# Mutations in a nanobody directed at an HPr family phosphocarrier protein

The target is the HPr family phosphocarrier protein of *Eubacterium ventriosum*: MKIRFRSINAIEEFLDIVNSFSAEIDIKSKRTTVDGKSMMGIFSLDLSNPVEVTAIGNESEQVYEAISKYAA

The starting nanobody, numbered sequentially along its chain, is: QVQLQESGGGLVQPGGSLRLSCAASGFTSDDSMTYWVRQAPEKGLEWVSTITDRGNRTYYADSVKGRFTVSRDNAKNTLYLQMNSLKPEDAAQYYCAKIEIDHEGEVYKYRGQGTQVTVSS

All structures and binding outcomes below are computational predictions, and none has been measured.

## Round 1: serine 32 to isoleucine, tyrosine 59 to valine, valine 107 to tyrosine, lysine 109 to methionine

Predicted binding is weaker than for the starting design, which remains the baseline. Originally, binder Tyr59 rests on target Met39, binder Val107 on target Leu47, and binder Lys109 hydrogen-bonds to the target backbone at Phe43 and Leu45. Methionine cannot make those side-chain bonds, but the variant has no reliable pose to show what is lost.

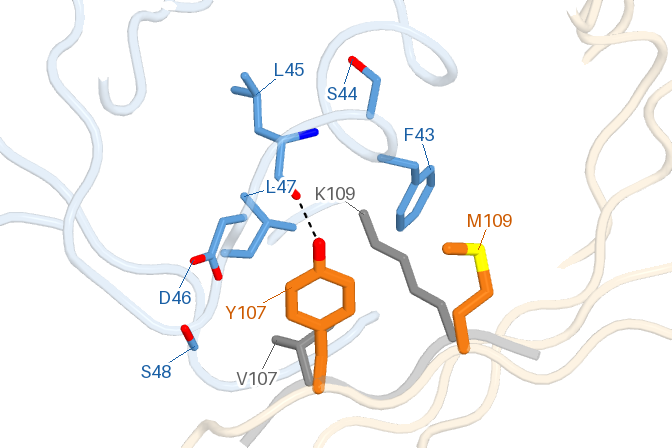
Valine 107 to tyrosine and lysine 109 to methionine, with old side chains gray, new ones orange and target Phe43 to Ser48 blue. Each close-up shows one of several predicted models, with close polar atoms joined by dashes; the discussion ignores those that don't recur across predictions.

## Round 2: methionine 33 to leucine, arginine 54 to lysine, valine 107 to threonine

Predicted binding is essentially unchanged, and the baseline stays. Binder Leu33 keeps target Ile8 and Phe43 but leaves Glu12, while binder Lys54 drops arginine's hydrogen bond to target Asn9. Binder Thr107, a valine-like shape with a hydroxyl, adds a bond to target Ser48. These changes may offset one another or simply matter little.

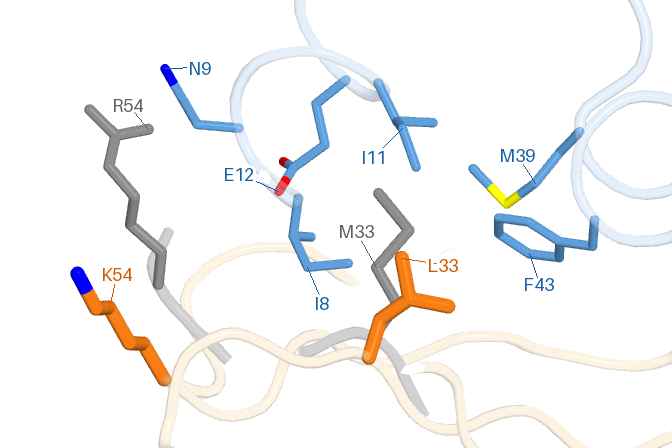
Methionine 33 to leucine and arginine 54 to lysine, near target Ile8, Asn9, Glu12 and Phe43.

## Round 3: arginine 54 to lysine, glycine 55 to aspartate, isoleucine 101 to phenylalanine

This variant is a better predicted binder and becomes the baseline. In CDR3, Phe101 keeps isoleucine's contacts with target Arg6, Ser7 and Ile8 and also reaches Phe5 and Ile11. The ring's wider nonpolar coverage plausibly helps, since binder Lys54 and Asp55 make no lasting contact, though no mutation is tested alone. Elsewhere, binder Glu106 gains a salt bridge to target Arg4, while a bridge to target Asp16 and backbone bonds to target Arg4 and Ser48 disappear.

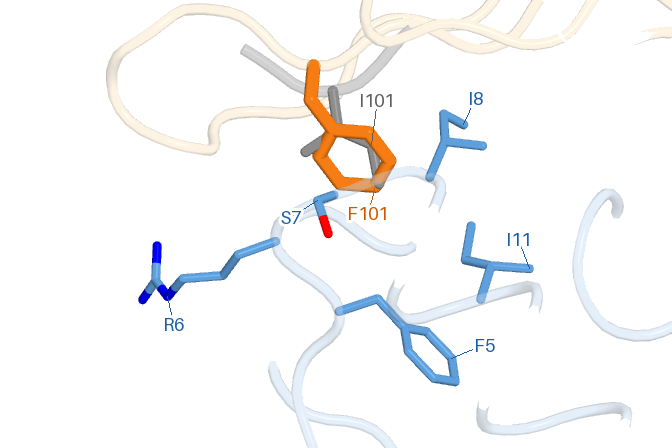
Isoleucine 101 to phenylalanine, beside target Phe5 to Ile8 and Ile11.

## Round 4: serine 32 to lysine, isoleucine 99 to methionine, phenylalanine 101 to arginine

Predicted binding is much weaker, and the mutations are dropped. In the baseline, binder Ser32 grazes target Ile8, binder Ile99 meets target Phe43, and binder Phe101 covers the patch around target Ile8. The variant cannot be placed confidently, but two new positive charges probably suit this largely nonpolar surface poorly.

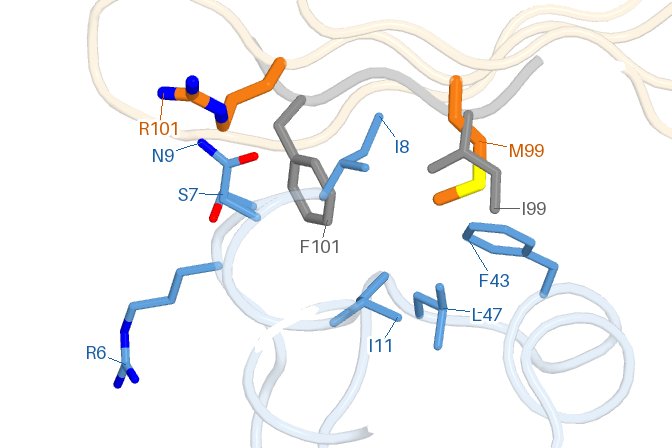
Phenylalanine 101 to arginine and isoleucine 99 to methionine, near target Ile8, Ile11 and Phe43.

## Round 5: methionine 33 to leucine, arginine 57 to asparagine, glutamate 106 to threonine

Predicted binding is stronger, and all three mutations enter the baseline. Binder Leu33 retains target Ile8 and Phe43, Asn57 in CDR2 replaces a salt bridge to target Glu12 with a hydrogen bond, and binder Thr106 gives up the bridge to target Arg4. Meanwhile, binder Thr52 settles against target Ile8 and Glu12, and binder Gly105 regains its backbone bond to target Arg4. A closer fit may outweigh the lost charge pairs.

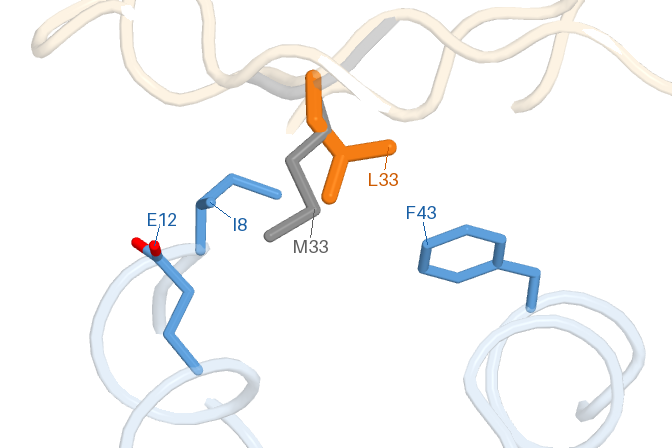
Methionine 33 to leucine, with target Ile8, Glu12 and Phe43.

## Round 6: leucine 33 to isoleucine, tyrosine 59 to aspartate, valine 107 to threonine

The result is a far poorer predicted binder and is set aside. Binder Tyr59 hydrogen-bonds to target Glu12 and lies against it and Met39; aspartate holds neither, and the glutamate may repel it. Binder Ile33 and Thr107 keep their partners, which points toward position 59, although some framework packing on target Met39 and Met40 also goes.

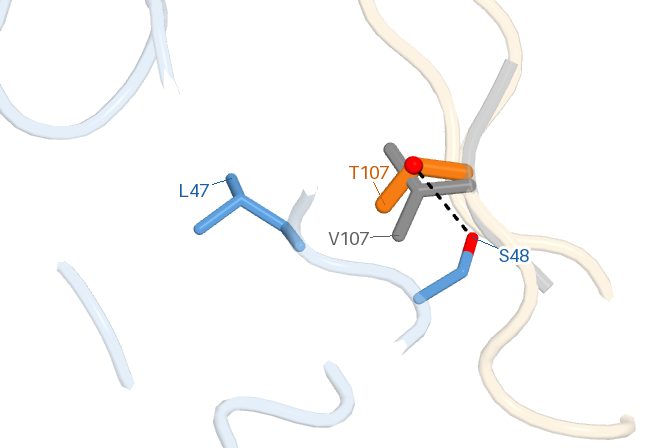
Valine 107 to threonine, beside target Leu47 and Ser48.

## Round 7: serine 32 to alanine, threonine 52 to aspartate, tyrosine 59 to lysine, isoleucine 99 to valine

Predicted binding weakens sharply, so the baseline holds. Binder Asp52 loses target Ile8 and puts a negative charge beside target Glu12. Binder Lys59 trades tyrosine's contacts for a salt bridge to target Asp16. Since binder Ala32 and Val99 preserve the earlier contacts, the two CDR2 changes are the likelier causes.

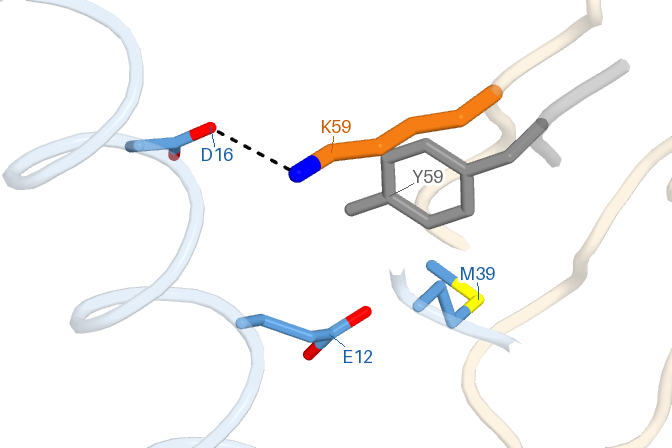
Tyrosine 59 to lysine, with target Glu12, Asp16 and Met39.

## Round 8: aspartate 31 to isoleucine, serine 32 to isoleucine, phenylalanine 101 to tryptophan, threonine 106 to alanine

This combination gives much weaker predicted binding and is discarded. In the baseline, Asp31 of CDR1 touches target Ser7 and hydrogen-bonds to the backbone of target Ile8. Isoleucine's side chain cannot accept that bond, and tryptophan may be too bulky at binder position 101. Without a dependable pose, both explanations remain tentative.

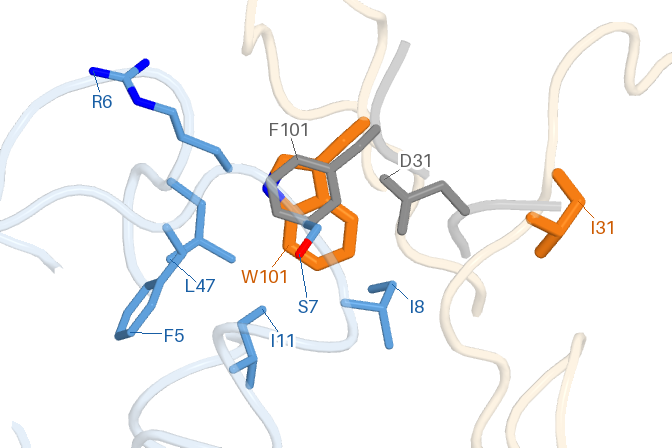
Phenylalanine 101 to tryptophan and aspartate 31 to isoleucine, overlaid on the baseline pose near target Phe5 to Ile8.

## Round 9: serine 29 to tyrosine, threonine 34 to serine, asparagine 56 to glycine, isoleucine 99 to leucine

A better predicted binder results, and all four mutations are carried forward. Of these, only binder Leu99 steadily touches the target, meeting Phe43 as isoleucine does. Binder Lys109 adds a bond to the backbone of target Ser44, while binder Asp55 comes near the like-charged target Glu12. The contacts do not clearly explain the gain.

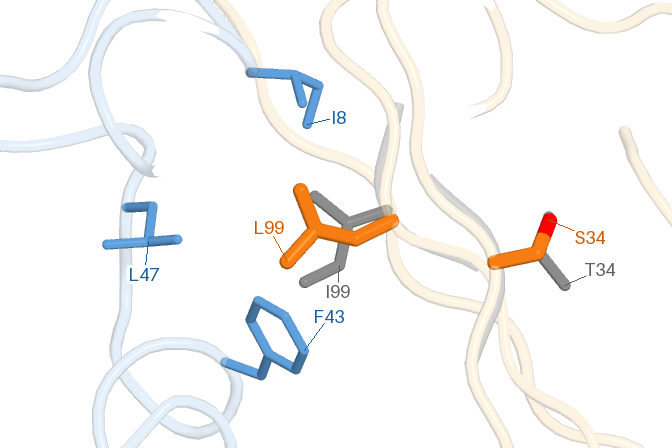
Isoleucine 99 to leucine and threonine 34 to serine, with target Ile8, Phe43 and Leu47.

## Round 10: tyrosine 59 to arginine, leucine 99 to aspartate, phenylalanine 101 to leucine

Predicted binding is far weaker than for the new baseline, which is retained. The original side chains cover target Met39, Phe43 and the Ile8 patch, respectively. No trustworthy pose emerges, but burying aspartate against target Phe43 would probably be costly, as would removing both aromatic rings.

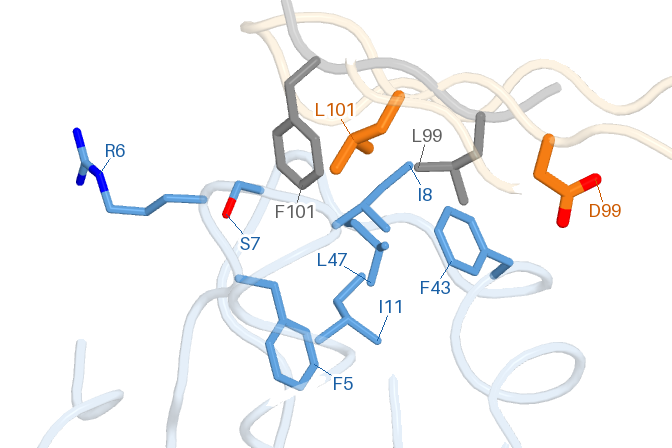
Phenylalanine 101 to leucine and leucine 99 to aspartate, near target Phe5, Ile8, Ile11 and Phe43.

## Round 11: leucine 33 to isoleucine, threonine 52 to valine, asparagine 57 to lysine

The variant is a poorer predicted binder and is not kept. Binder Lys57 only brushes target Glu12, losing asparagine's hydrogen bond without forming a salt bridge, and binder Val52 loses target Ile8. Binder Ile33 keeps its partners, but binder Tyr35 shifts from target Phe43 to Met40, which framework Val37 and Leu45 release. The nanobody may sit less snugly.

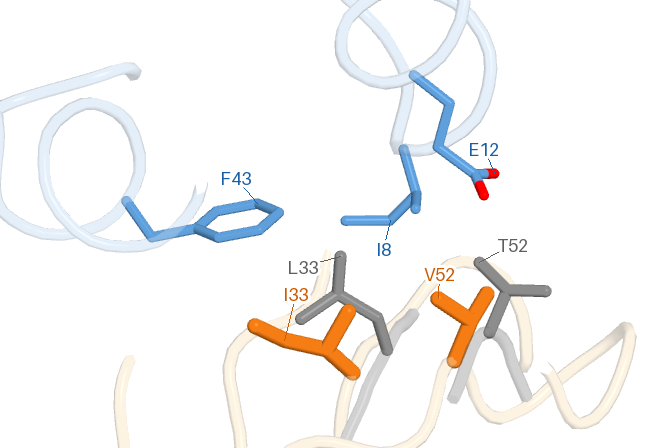
Leucine 33 to isoleucine and threonine 52 to valine, beside target Ile8, Glu12 and Phe43.

## Round 12: serine 32 to tryptophan, leucine 99 to valine, valine 107 to serine

Much weaker predicted binding leaves the baseline in place. Binder Val99 no longer reaches target Phe43, although valine does in round 7, so length alone may not explain this. Binder Trp32 merely skims target Ile8, as serine does. Binder Ser107 adds hydrogen bonds to target Ser48, which apparently cannot compensate for reduced packing on target Phe43, Met40 and Glu12.

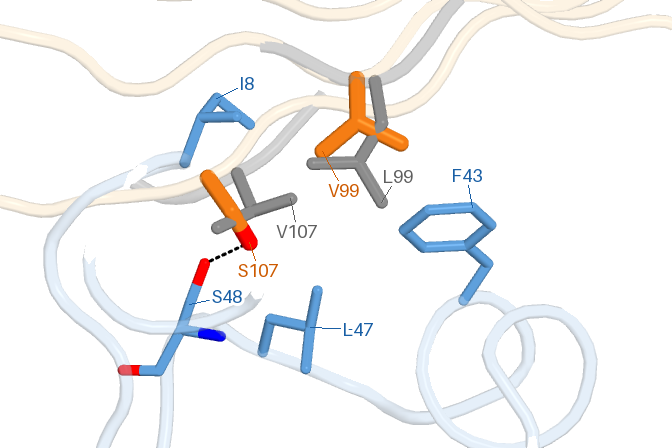
Valine 107 to serine and leucine 99 to valine, with target Ile8, Phe43, Leu47 and Ser48.

## Round 13: serine 32 to isoleucine, leucine 33 to phenylalanine, tyrosine 35 to phenylalanine, tyrosine 59 to lysine

This is a much poorer predicted binder, and the baseline stands. Binder Phe33 adds target Met39, and binder Phe35 keeps target Phe43. However, binder Lys59 again exchanges target Glu12 and Met39 for Asp16, and binder Asp31 loses its hold on target Ser7 and Ile8. The bulkier residues may displace CDR1, compounding the loss of Tyr59.

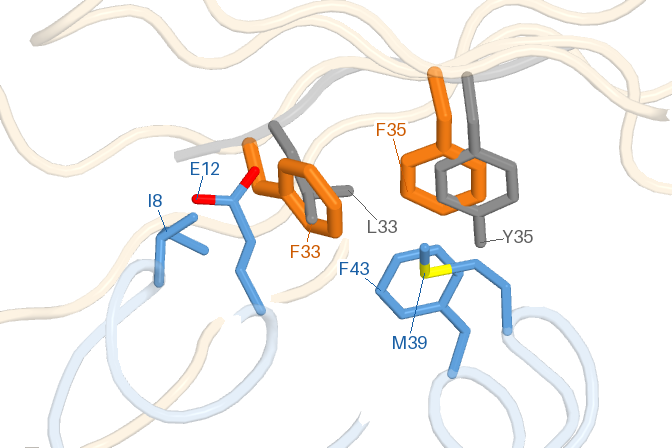
Leucine 33 to phenylalanine and tyrosine 35 to phenylalanine, near target Ile8, Met39 and Phe43.

## Round 14: threonine 50 to valine, phenylalanine 101 to serine, lysine 109 to phenylalanine

Predicted binding falls steeply, and nothing is adopted. In the baseline, binder Thr50 touches target Met39 and Phe43, and binder Lys109 bonds to the target backbone from Phe43 to Leu45. Phenylalanine cannot donate those bonds, and serine is probably too small to replace binder Phe101, though the variant's placement is uncertain.

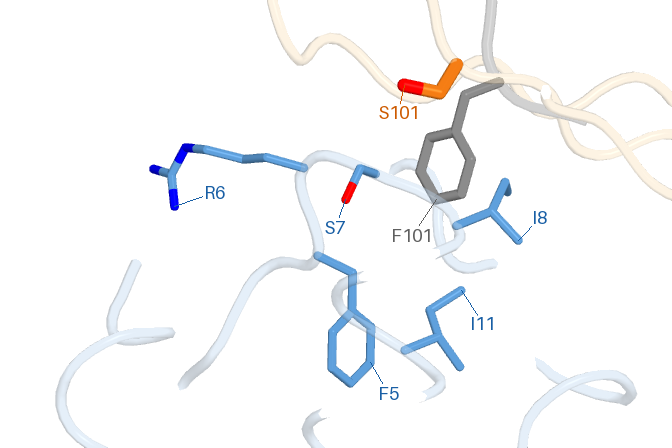
Phenylalanine 101 to serine, beside target Phe5 to Ile8 and Ile11.

## Round 15: leucine 33 to tyrosine, asparagine 57 to histidine, valine 107 to asparagine

These mutations make a far poorer predicted binder and are dropped. Binder Tyr33 still meets target Ile8 and Phe43, but binder His57 loses the bond to target Glu12. Binder Asn107 gives up valine's packing on target Leu47 and its backbone bond to Ser48. Bonds from binder Gly105 to target Arg4 and binder Lys109 to target Ser44 also vanish, suggesting that CDR3 loosens.

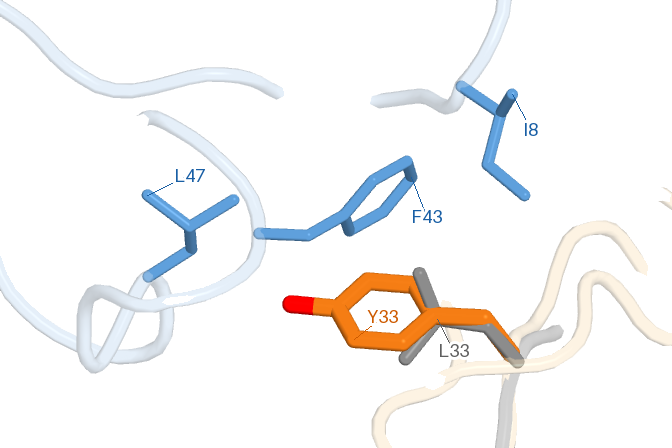
Leucine 33 to tyrosine, with the old binder overlaid on the new pose near target Ile8, Phe43 and Leu47.

## Round 16: serine 32 to methionine, tyrosine 35 to phenylalanine, threonine 52 to lysine, tyrosine 59 to leucine

Predicted binding is much weaker, and the baseline is unchanged. Compact binder Thr52 fits against target Ile8 and Glu12, where lysine may be crowded despite its complementary charge. Leucine lacks the hydroxyl that binder Tyr59 offers target Glu12. The modelled complex is too uncertain to separate these effects.

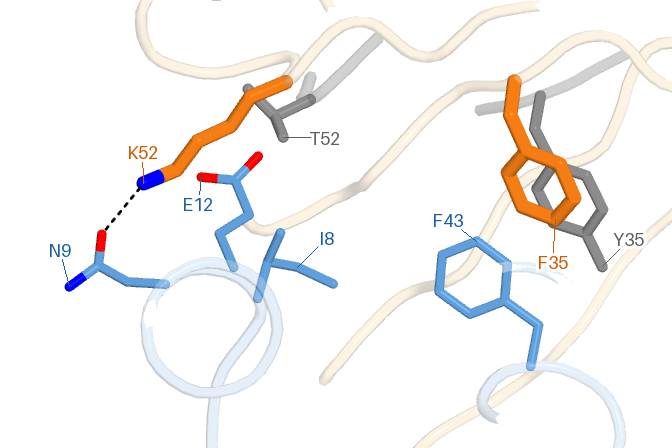
Threonine 52 to lysine and tyrosine 35 to phenylalanine, with target Ile8, Asn9, Glu12 and Phe43.

## Round 17: tyrosine 35 to phenylalanine, asparagine 57 to leucine, lysine 109 to arginine

The variant is a much poorer predicted binder and is set aside. Leucine cannot reproduce the bond from binder Asn57 to target Glu12, and arginine's broad tip may fit the target backbone less well than lysine's amine. Binder Phe35 could still meet target Phe43, but no convincing pose is available to check.

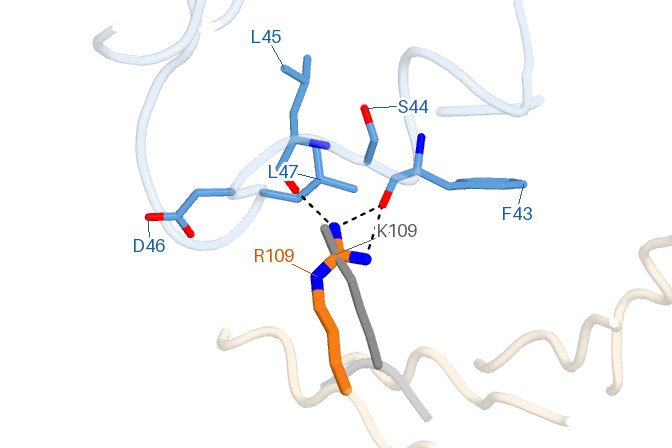
Lysine 109 to arginine, beside target Phe43 to Leu47.

## Round 18: phenylalanine 101 to isoleucine, threonine 106 to glutamate, valine 107 to proline

Predicted binding is weaker, so the baseline remains. Binder Ile101 loses target Phe5 and Ile11, mirroring round 3. Binder Pro107 lies against target Leu47 and Ser48 but, lacking an amide hydrogen, makes no backbone bond. The restored salt bridge from binder Glu106 to target Arg4 seems insufficient to offset these losses.

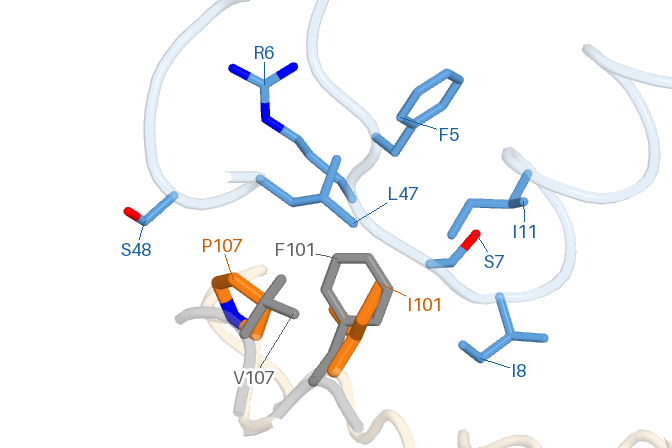
Phenylalanine 101 to isoleucine and valine 107 to proline, near target Phe5, Ile11, Leu47 and Ser48.

## The final design and what the target favors

The best design comes from round 9 and includes the mutations of rounds 3 and 5. Its predicted binding is far stronger than at the start, and its interface is modelled with moderate confidence.

Its sequence is: QVQLQESGGGLVQPGGSLRLSCAASGFTYDDSLSYWVRQAPEKGLEWVSTITDKDGNTYYADSVKGRFTVSRDNAKNTLYLQMNSLKPEDAAQYYCAKLEFDHEGTVYKYRGQGTQVTVSS

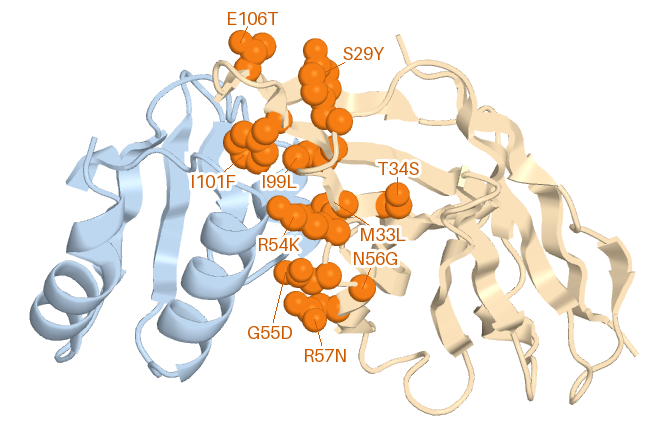
The final complex, with the target pale blue, the binder pale orange and side chains that differ from the start as orange spheres.

Because the mutations come in groups, preferences at single positions are inferred. The predictions favor nonpolar coverage of target Ile8, Met39, Met40, Phe43 and Leu47. On the binder, this comes from an aromatic Phe101, leucines at 33 and 99, Tyr35, Val107 and the framework residues Val37, Leu45 and Trp47.

Around that core, they favor well-placed hydrogen bonds: binder Tyr59 and Asn57 to target Glu12, with a compact Thr52 alongside; binder Asp31 and Lys109 to the target backbone; and the CDR3 backbone to target Arg4 and Ser48.

They disfavor charges at binder positions 99 and 101, acidic residues at 52 or 59, and replacement of Tyr59, Phe101 or Lys109. An added salt bridge or hydrogen bond at the rim is not expected to repay lost packing in the core.